# Side-chain changes in a minibinder against MsrA

The target was bacterial peptide methionine sulfoxide reductase MsrA.

Target sequence: MNHATFAGGCFWCTEAVFLQLKGVEAVVSGYIGGTIENPTYEQICTGRTGHAEAIQITFNEDMISFGTLLEVFFATHNPTTLNRQGADVGTQYRSEIFYHSENQKTLSDAYIRQLDEAKVYNSPIVTQLSPFTKFYPAEAYHQNYYQLNKEKSYCHYVITPKMNTLSESFSTLLK

Starting binder sequence: MSAKERKQKRQEMRALVILRYDLGEKLEKGGVKEEELEEIVREDFKDWDLSEEKKEGIVKEVRVLAIERAEKLRAQ

Predicted starting complex, target first:
Amino acid sequence: MNHATFAGGCFWCTEAVFLQLKGVEAVVSGYIGGTIENPTYEQICTGRTGHAEAIQITFNEDMISFGTLLEVFFATHNPTTLNRQGADVGTQYRSEIFYHSENQKTLSDAYIRQLDEAKVYNSPIVTQLSPFTKFYPAEAYHQNYYQLNKEKSYCHYVITPKMNTLSESFSTLLK
Amino acid sequence: MSAKERKQKRQEMRALVILRYDLGEKLEKGGVKEEELEEIVREDFKDWDLSEEKKEGIVKEVRVLAIERAEKLRAQ
């Protein structure tokens, strides 16, 4: 088993995407990258803790690679908007990869550089690339949020379209 | 860029970046053998909208790059 930690906007969205992938054994929503210990969701929402909303993935590297997780990550969020993801504005919604190894760092850097060189996005990628630090699991009601709340407005209008994109582009990866 | 063009670019990025690094790591760790590389790459993009000549060119390029990546990892 190996770990990957991604921030790509609201962690309800990111969690929902990665829970669908074969070889992903667990996805935990939480907070990372800031200065306060054991932060609450309310503290994170101020945008002043330095923490990002993120997920920590536990995956079987014999079934799915970090490179494939990285491909899905960039295909399912906008990595070009500094400290925002769509309508979600704040440092907690930033794009960031918290690497767990030198290989994760090197591959992430190479992929970002190539995406920029190929002009896949209309603006430069602003994703931060930082070493993994301490990950704080979010409160229990945040976990598995999309599966339990599909009919709520945010899930219907924001998350479900991402899930449809995932199904269309990555169908062979889905459980 | 259109949705179709983005999908094609993502597929190219997968071949030239993602597969190279993934297969290089697997080679270095003994999870795959050099003689298996071309078939793995061919299978990964068998449904791409490219001529067979272009697909074979990419297959051979990715094989070489994956071997080079594995050698760099062994040297670290």

However plausible they look, the structures and binding effects described here were all computed rather than measured.

## Round 1: Met13→Leu

Met13, on the binder's first helix, rested against the target's Tyr111, Gln114 and Leu115. With leucine in its place the design ranked far higher and became the current lead.

Leu13 kept the contacts with Gln114 and Leu115, while the binder's Arg10 gained packing against target Ala75 and Val120. Leucine is similar to methionine in size but less flexible, so it probably fitted this largely nonpolar patch at a smaller cost in side-chain freedom.

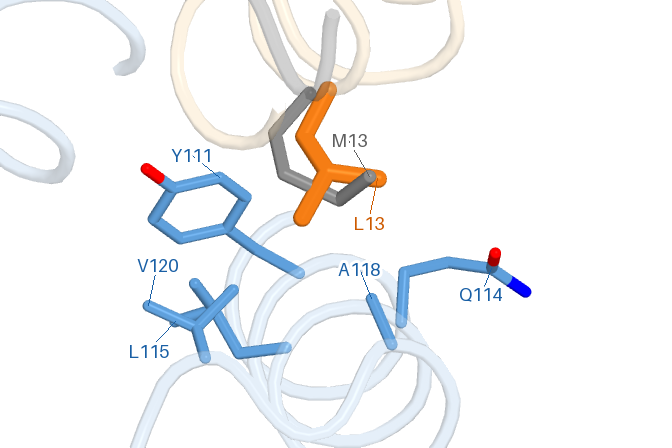
Met13→Leu, with the old side chain in gray, the new one in orange, and target residues including Tyr111, Gln114 and Leu115 in blue. In every panel, a dashed line is a polar contact in that particular model; the description keeps to bonds found in a majority of the models.

## Round 2: Arg10→Leu

One helical turn away, binder Arg10 lay against the target's Ala75 and Val120 and hydrogen-bonded to its Tyr121. The change to leucine was computed to be favorable and was carried forward with Leu13.

Leu10 touched only Val120, but other binder residues gained packing: Leu13 with target Tyr111, Ile18 with target Glu71, and Asp22 with target Ser65. A compact hydrophobic group may have suited the surface around Val120 better than a long, charged one, even at the price of a hydrogen bond.

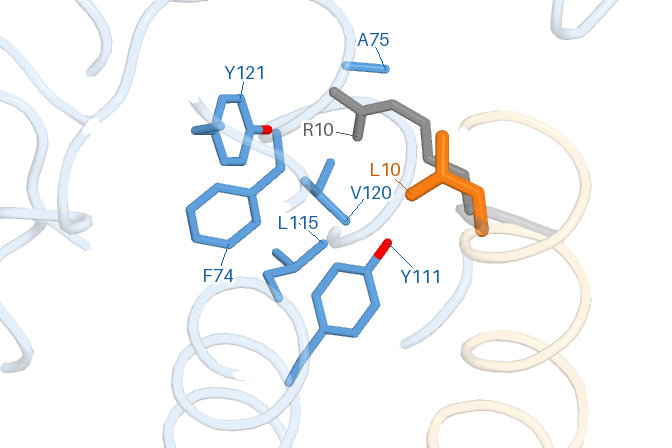
Arg10→Leu, shown with target residues including Ala75, Val120 and Tyr121.

## Round 3: Leu13→Tyr

Binder Leu13, now seated on the target's Tyr111, Gln114 and Leu115, was exchanged for tyrosine. The variant ranked far below the current lead.

It could not be placed on the target with confidence, so there were no new contacts to interpret. The likeliest explanation was that a rigid, hydroxyl-bearing ring needed more room than this site offered.

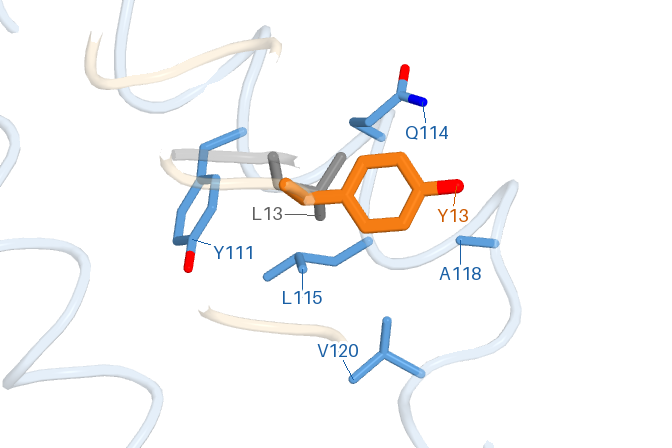
Leu13→Tyr beside the target's Tyr111, Gln114 and Leu115.

## Round 4: Leu13→Val

The same leucine was shortened to valine, facing the same three target residues. This was predicted to destabilize the complex, and Leu13 stayed.

Val13 still reached all three, but the hydrogen bonds from binder Arg14 to target Thr68 and from binder Glu25 to target Asn103 disappeared, as did the packing of binder Asp22 against target Ser65. Being one carbon smaller, valine presumably filled the site less completely despite having the same neighbors.

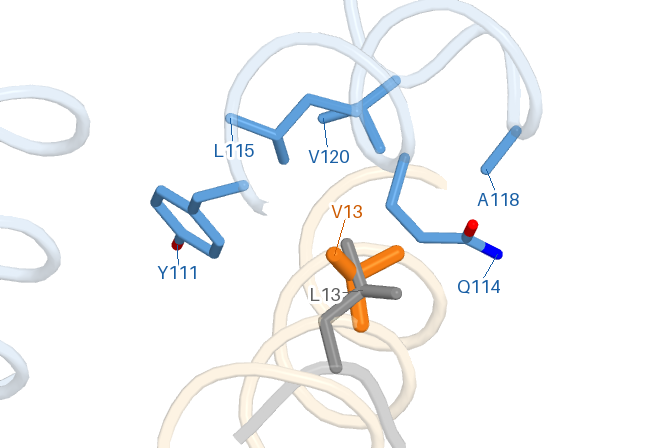
Leu13→Val with Tyr111, Gln114 and Leu115 of the target.

## Round 5: Arg14→Tyr

Arg14, on the binder's first helix, hydrogen-bonded to target Thr68 and lay along target Glu71, with which it formed a salt bridge. Tyrosine here was predicted to be very harmful and was not kept.

No reliable binding arrangement emerged. Tyrosine has neither the positive charge to pair with a glutamate nor arginine's spread of hydrogen-bond donors, and so probably could not serve these two polar partners.

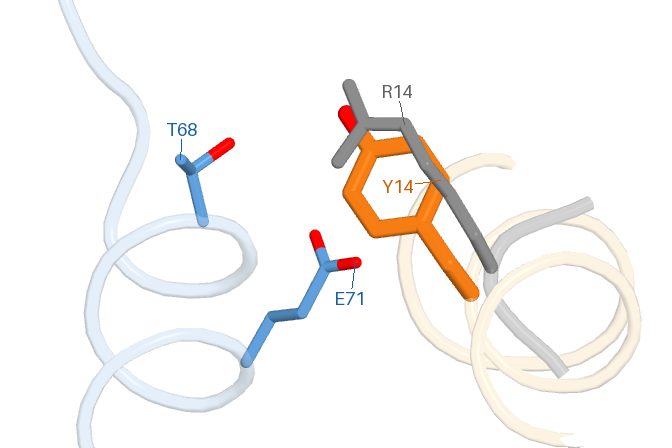
Arg14→Tyr near the target's Thr68 and Glu71.

## Round 6: Glu25→Asn

Farther along that helix, binder Glu25 both touched and hydrogen-bonded to the target's Asn103. The asparagine variant underperformed the current lead in silico.

Asn25 only grazed Asn103. Elsewhere, binder Leu13 lost its contact with target Tyr111, Arg14 its hydrogen bond to target Thr68, and Asp22 its packing against target Ser65. Asparagine can make hydrogen bonds but was perhaps too short to span this gap, although the loss of charge may also have mattered.

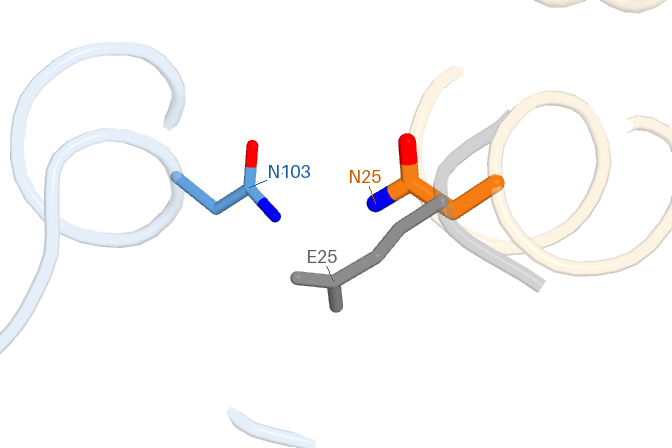
Glu25→Asn with Asn103 of the target.

## Round 7: Tyr21→Glu

Binder Tyr21, also on the first helix, lay across Thr106, Leu107 and Ala110 of a target helix. Replacing it with glutamate was computed to be strongly unfavorable.

Glu21 retained only Leu107. Binder Lys9 picked up target Ala118, but the binder's Leu13, Arg14 and Glu25 each lost some contact. The ring had covered a mostly nonpolar surface, where a smaller side chain ending in a well-hydrated carboxylate was likely a poor substitute.

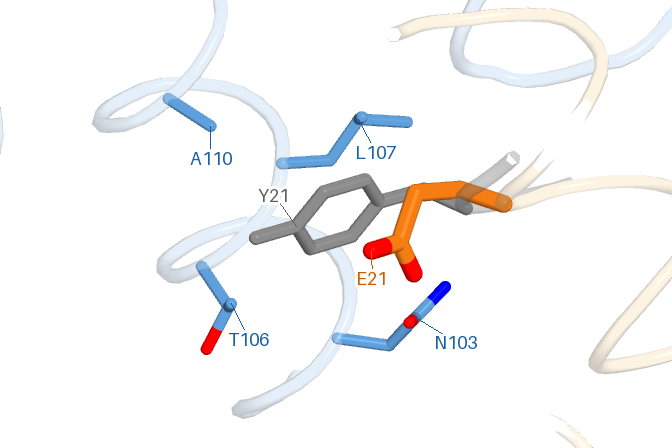
Tyr21→Glu alongside target Asn103, Thr106, Leu107 and Ala110.

## Round 8: Phe45→Gln

Phe45 sat on the binder's second helix and had no persistent contact with the target. Glutamine at this position was predicted to be helpful, and it joined Leu10 and Leu13 in the current lead.

Gln45 made no lasting contact with the target either, so the interface did not explain the gain. An indirect effect on how the binder's own helices packed was possible, but only a conjecture.

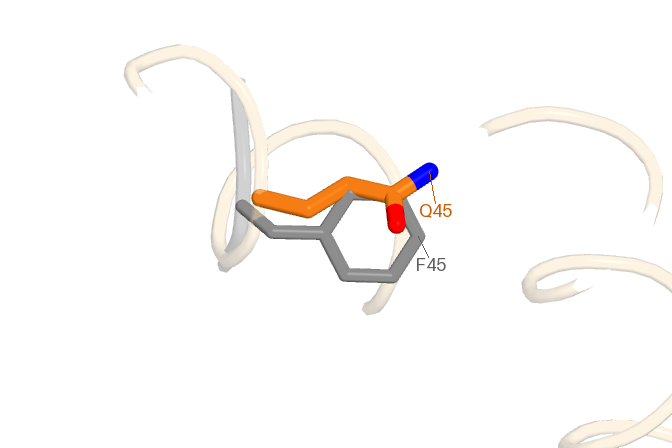
Phe45→Gln, with no target residue near enough to be drawn.

## Round 9: Tyr21→Gln

Binder Tyr21, still covering the target's Thr106, Leu107 and Ala110, was changed to glutamine. The design ranked far lower, and the tyrosine remained.

Like glutamate, Gln21 held on to Leu107 alone. Binder Ile18 also reached that residue, but hydrogen bonds from binder Arg14 to target Thr68 and from binder Arg69 to target Thr106 were lost. Because a neutral replacement also fared so poorly, the missing ring seemed a better explanation for both results than charge.

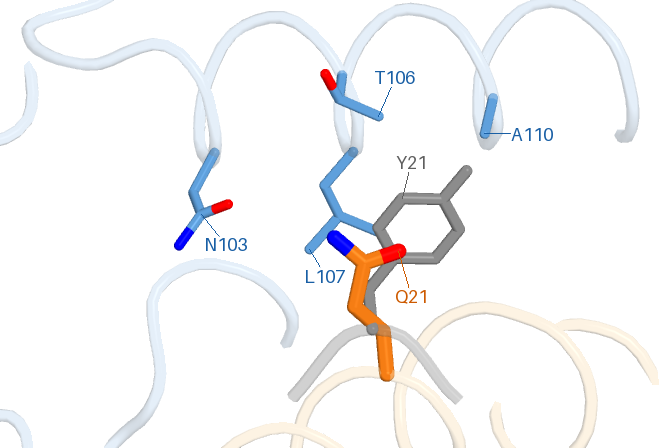
Tyr21→Gln with the target's Asn103, Thr106, Leu107 and Ala110.

## Round 10: Leu13→Ile

Binder Leu13, in contact with target Tyr111, Gln114 and Leu115, was swapped for its isomer isoleucine. The change was predicted to be harmless but brought no clear gain, so leucine was retained.

Ile13 met the same three residues. The hydrogen bonds made by binder Arg14 and Glu25 dropped out, as they had with valine, which suggested that their loss alone had not caused valine's lower rank. Volume apparently mattered more here than where the side chain branched.

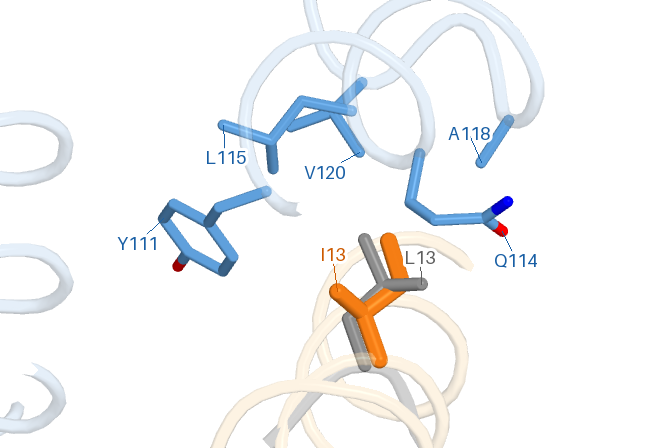
Leu13→Ile next to target Tyr111, Gln114 and Leu115.

## Round 11: Lys9→Met

Lys9, early in the binder's first helix, made only glancing contact with the target's Ala118. A methionine there ranked about level with the current lead and was not adopted.

Met9 settled against Ala118, and binder Asp22 gained a hydrogen bond to the backbone of target Gly67. These additions earned no evident benefit, perhaps because position 9 lay at the rim of the interface, where little surface could be buried.

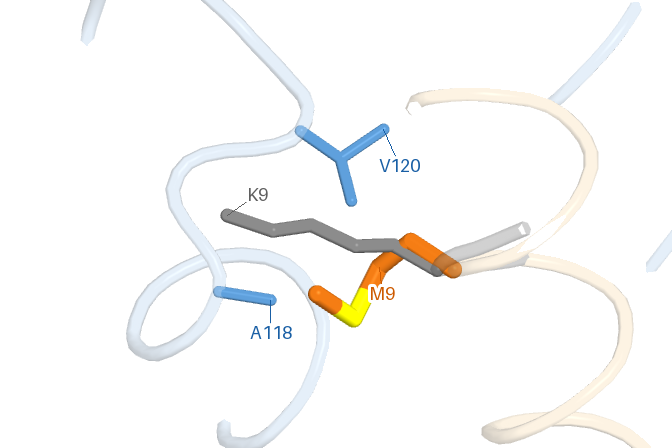
Lys9→Met beside the target's Ala118 and Val120.

## Round 12: Val17→Gln

In the middle of the binder's first helix, Val17 nestled among target Ala110, Tyr111 and Gln114. Glutamine was predicted to destabilize the complex severely.

Gln17 touched only Gln114. In addition, binder Tyr21 lost contact with Ala110, and binder Arg69 lost its hydrogen bond to target Thr106. A longer, polar side chain probably could not occupy the snug nonpolar space that valine had filled, and disturbed the neighboring ring as well.

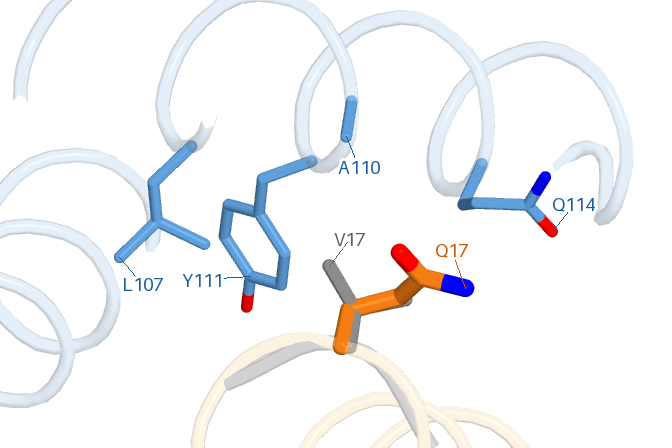
Val17→Gln with target Leu107, Ala110, Tyr111 and Gln114.

## Round 13: Arg69→Leu

Arg69 reached over from the binder's third helix to hydrogen-bond with the target's Asn103 and Thr106. With leucine substituted, the design ranked lower than the current lead.

Leu69 found no stable partner on the target. The cost could have come from losing the hydrogen bonds or from putting a hydrophobic group in polar surroundings, and this variant alone could not separate the two.

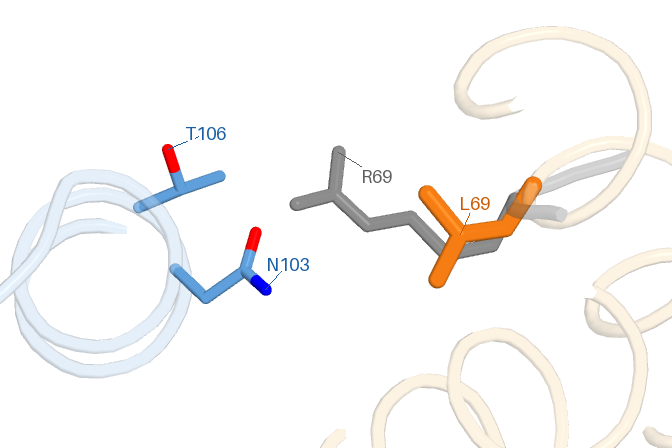
Arg69→Leu near Asn103 and Thr106 of the target.

## Round 14: Asp22→Lys

Asp22, on the binder's first helix, formed a hydrogen bond with Ser65 in a target loop. Reversing its charge with lysine was computed to be highly unfavorable.

Lys22 merely brushed Ser65, and binder Leu10, Arg14 and Val17 lost their respective links to target Val120, Thr68 and Tyr111. Near the start of the helix, binder Arg6, Lys7 and Lys9 gained contacts with target Tyr121, Ser169 and Val120, respectively. The pattern suggested that the helix had shifted once it lacked a short hydrogen-bond acceptor facing the serine.

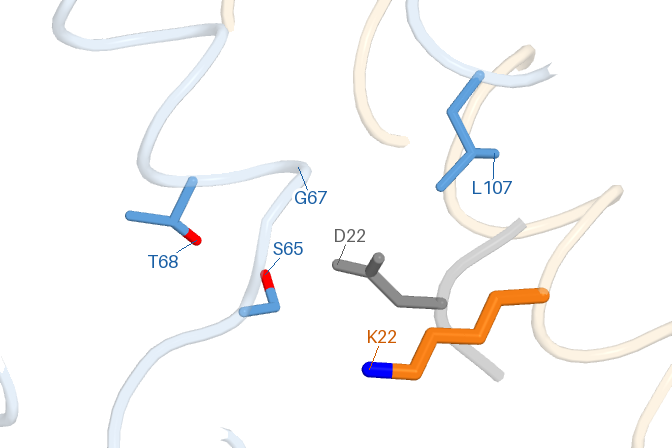
Asp22→Lys with the target's Ser65, Gly67, Thr68 and Leu107.

## Round 15: Arg69→His

Histidine was next to replace binder Arg69, the hydrogen-bond partner of target Asn103 and Thr106. The computed effect was roughly neutral, and the current lead stood.

Like leucine, His69 had no sustained contact with the target. Arginine's hydrogen bonds therefore looked dispensable, and leucine's penalty more likely reflected its hydrophobic character.

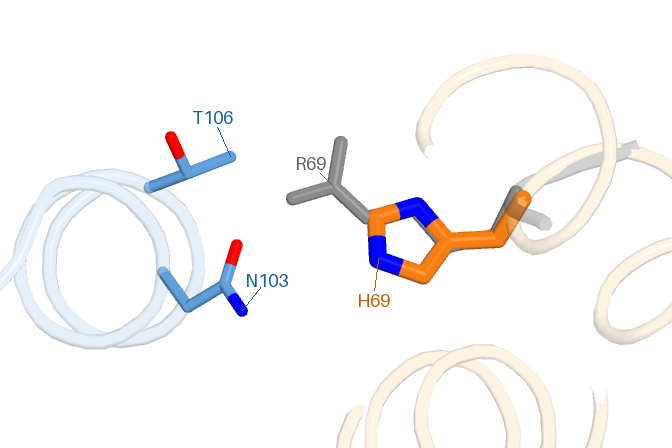
Arg69→His alongside target Asn103 and Thr106.

## Round 16: Arg69→Lys

Binder Arg69 was changed to lysine, another long, positively charged residue, opposite target Asn103 and Thr106. This variant performed about as well as the current lead in silico, and arginine was kept.

Lys69 skimmed Thr106 and made neither hydrogen bond. Together with histidine, it suggested that a polar side chain was enough at this position, whether or not it engaged the target.

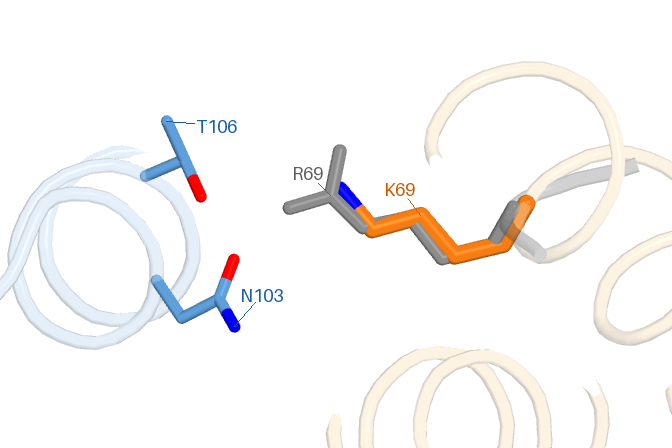
Arg69→Lys with the target's Asn103 and Thr106.

## Round 17: Asp22→Ile

Binder Asp22, hydrogen-bonded to target Ser65, was replaced by isoleucine. The change was predicted to be very harmful and was discarded.

The variant's position on the target was too uncertain for contacts to be assigned. Isoleucine's side chain cannot accept a hydrogen bond, and neither can that of a charged lysine, so both results pointed to a need for a small acceptor beside Ser65.

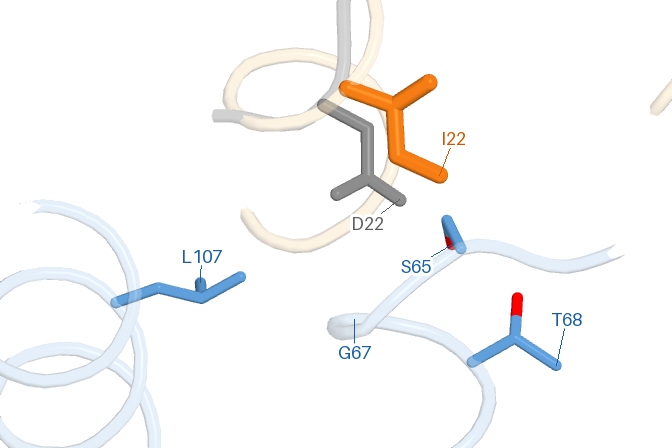
Asp22→Ile, with the variant overlaid on the earlier design's pose, near target Ser65, Gly67, Thr68 and Leu107.

## The best design and what the target favors

The best design carried Arg10→Leu/Met13→Leu/Phe45→Gln. It ranked far higher than the starting binder, and its interface was predicted with confidence.

Final binder sequence: MSAKERKQKLQELRALVILRYDLGEKLEKGGVKEEELEEIVREDQKDWDLSEEKKEGIVKEVRVLAIERAEKLRAQ

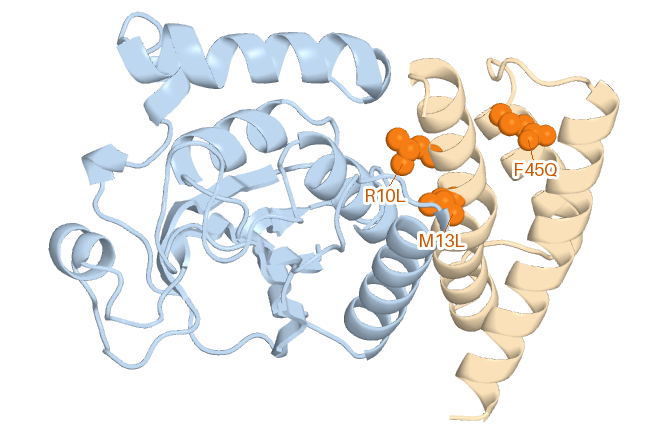
The whole final complex, with the target in pale blue, the binder in pale orange, and side chains that differ from the start as orange spheres.

The predictions favored a binder helix that laid a hydrophobic stripe along the target from Thr106 to Val120. On the binder, that meant leucine over arginine at position 10, leucine or isoleucine at 13, a small nonpolar valine at 17 and a tyrosine ring at 21. Polar binder residues bordered the stripe: a positive Arg14 for target Thr68 and Glu71, a short acceptor in Asp22 for target Ser65, and the longer Glu25 for target Asn103.

Away from this core, binder position 9 tolerated lysine or methionine, position 69 accepted arginine, histidine or lysine, and glutamine was preferred at 45 for reasons the contacts did not reveal. The predictions argued against a bulky or undersized residue at 13, polar replacements for Val17 or the Tyr21 ring, leucine at 69, and giving up the charged side chains at 14, 22 and 25.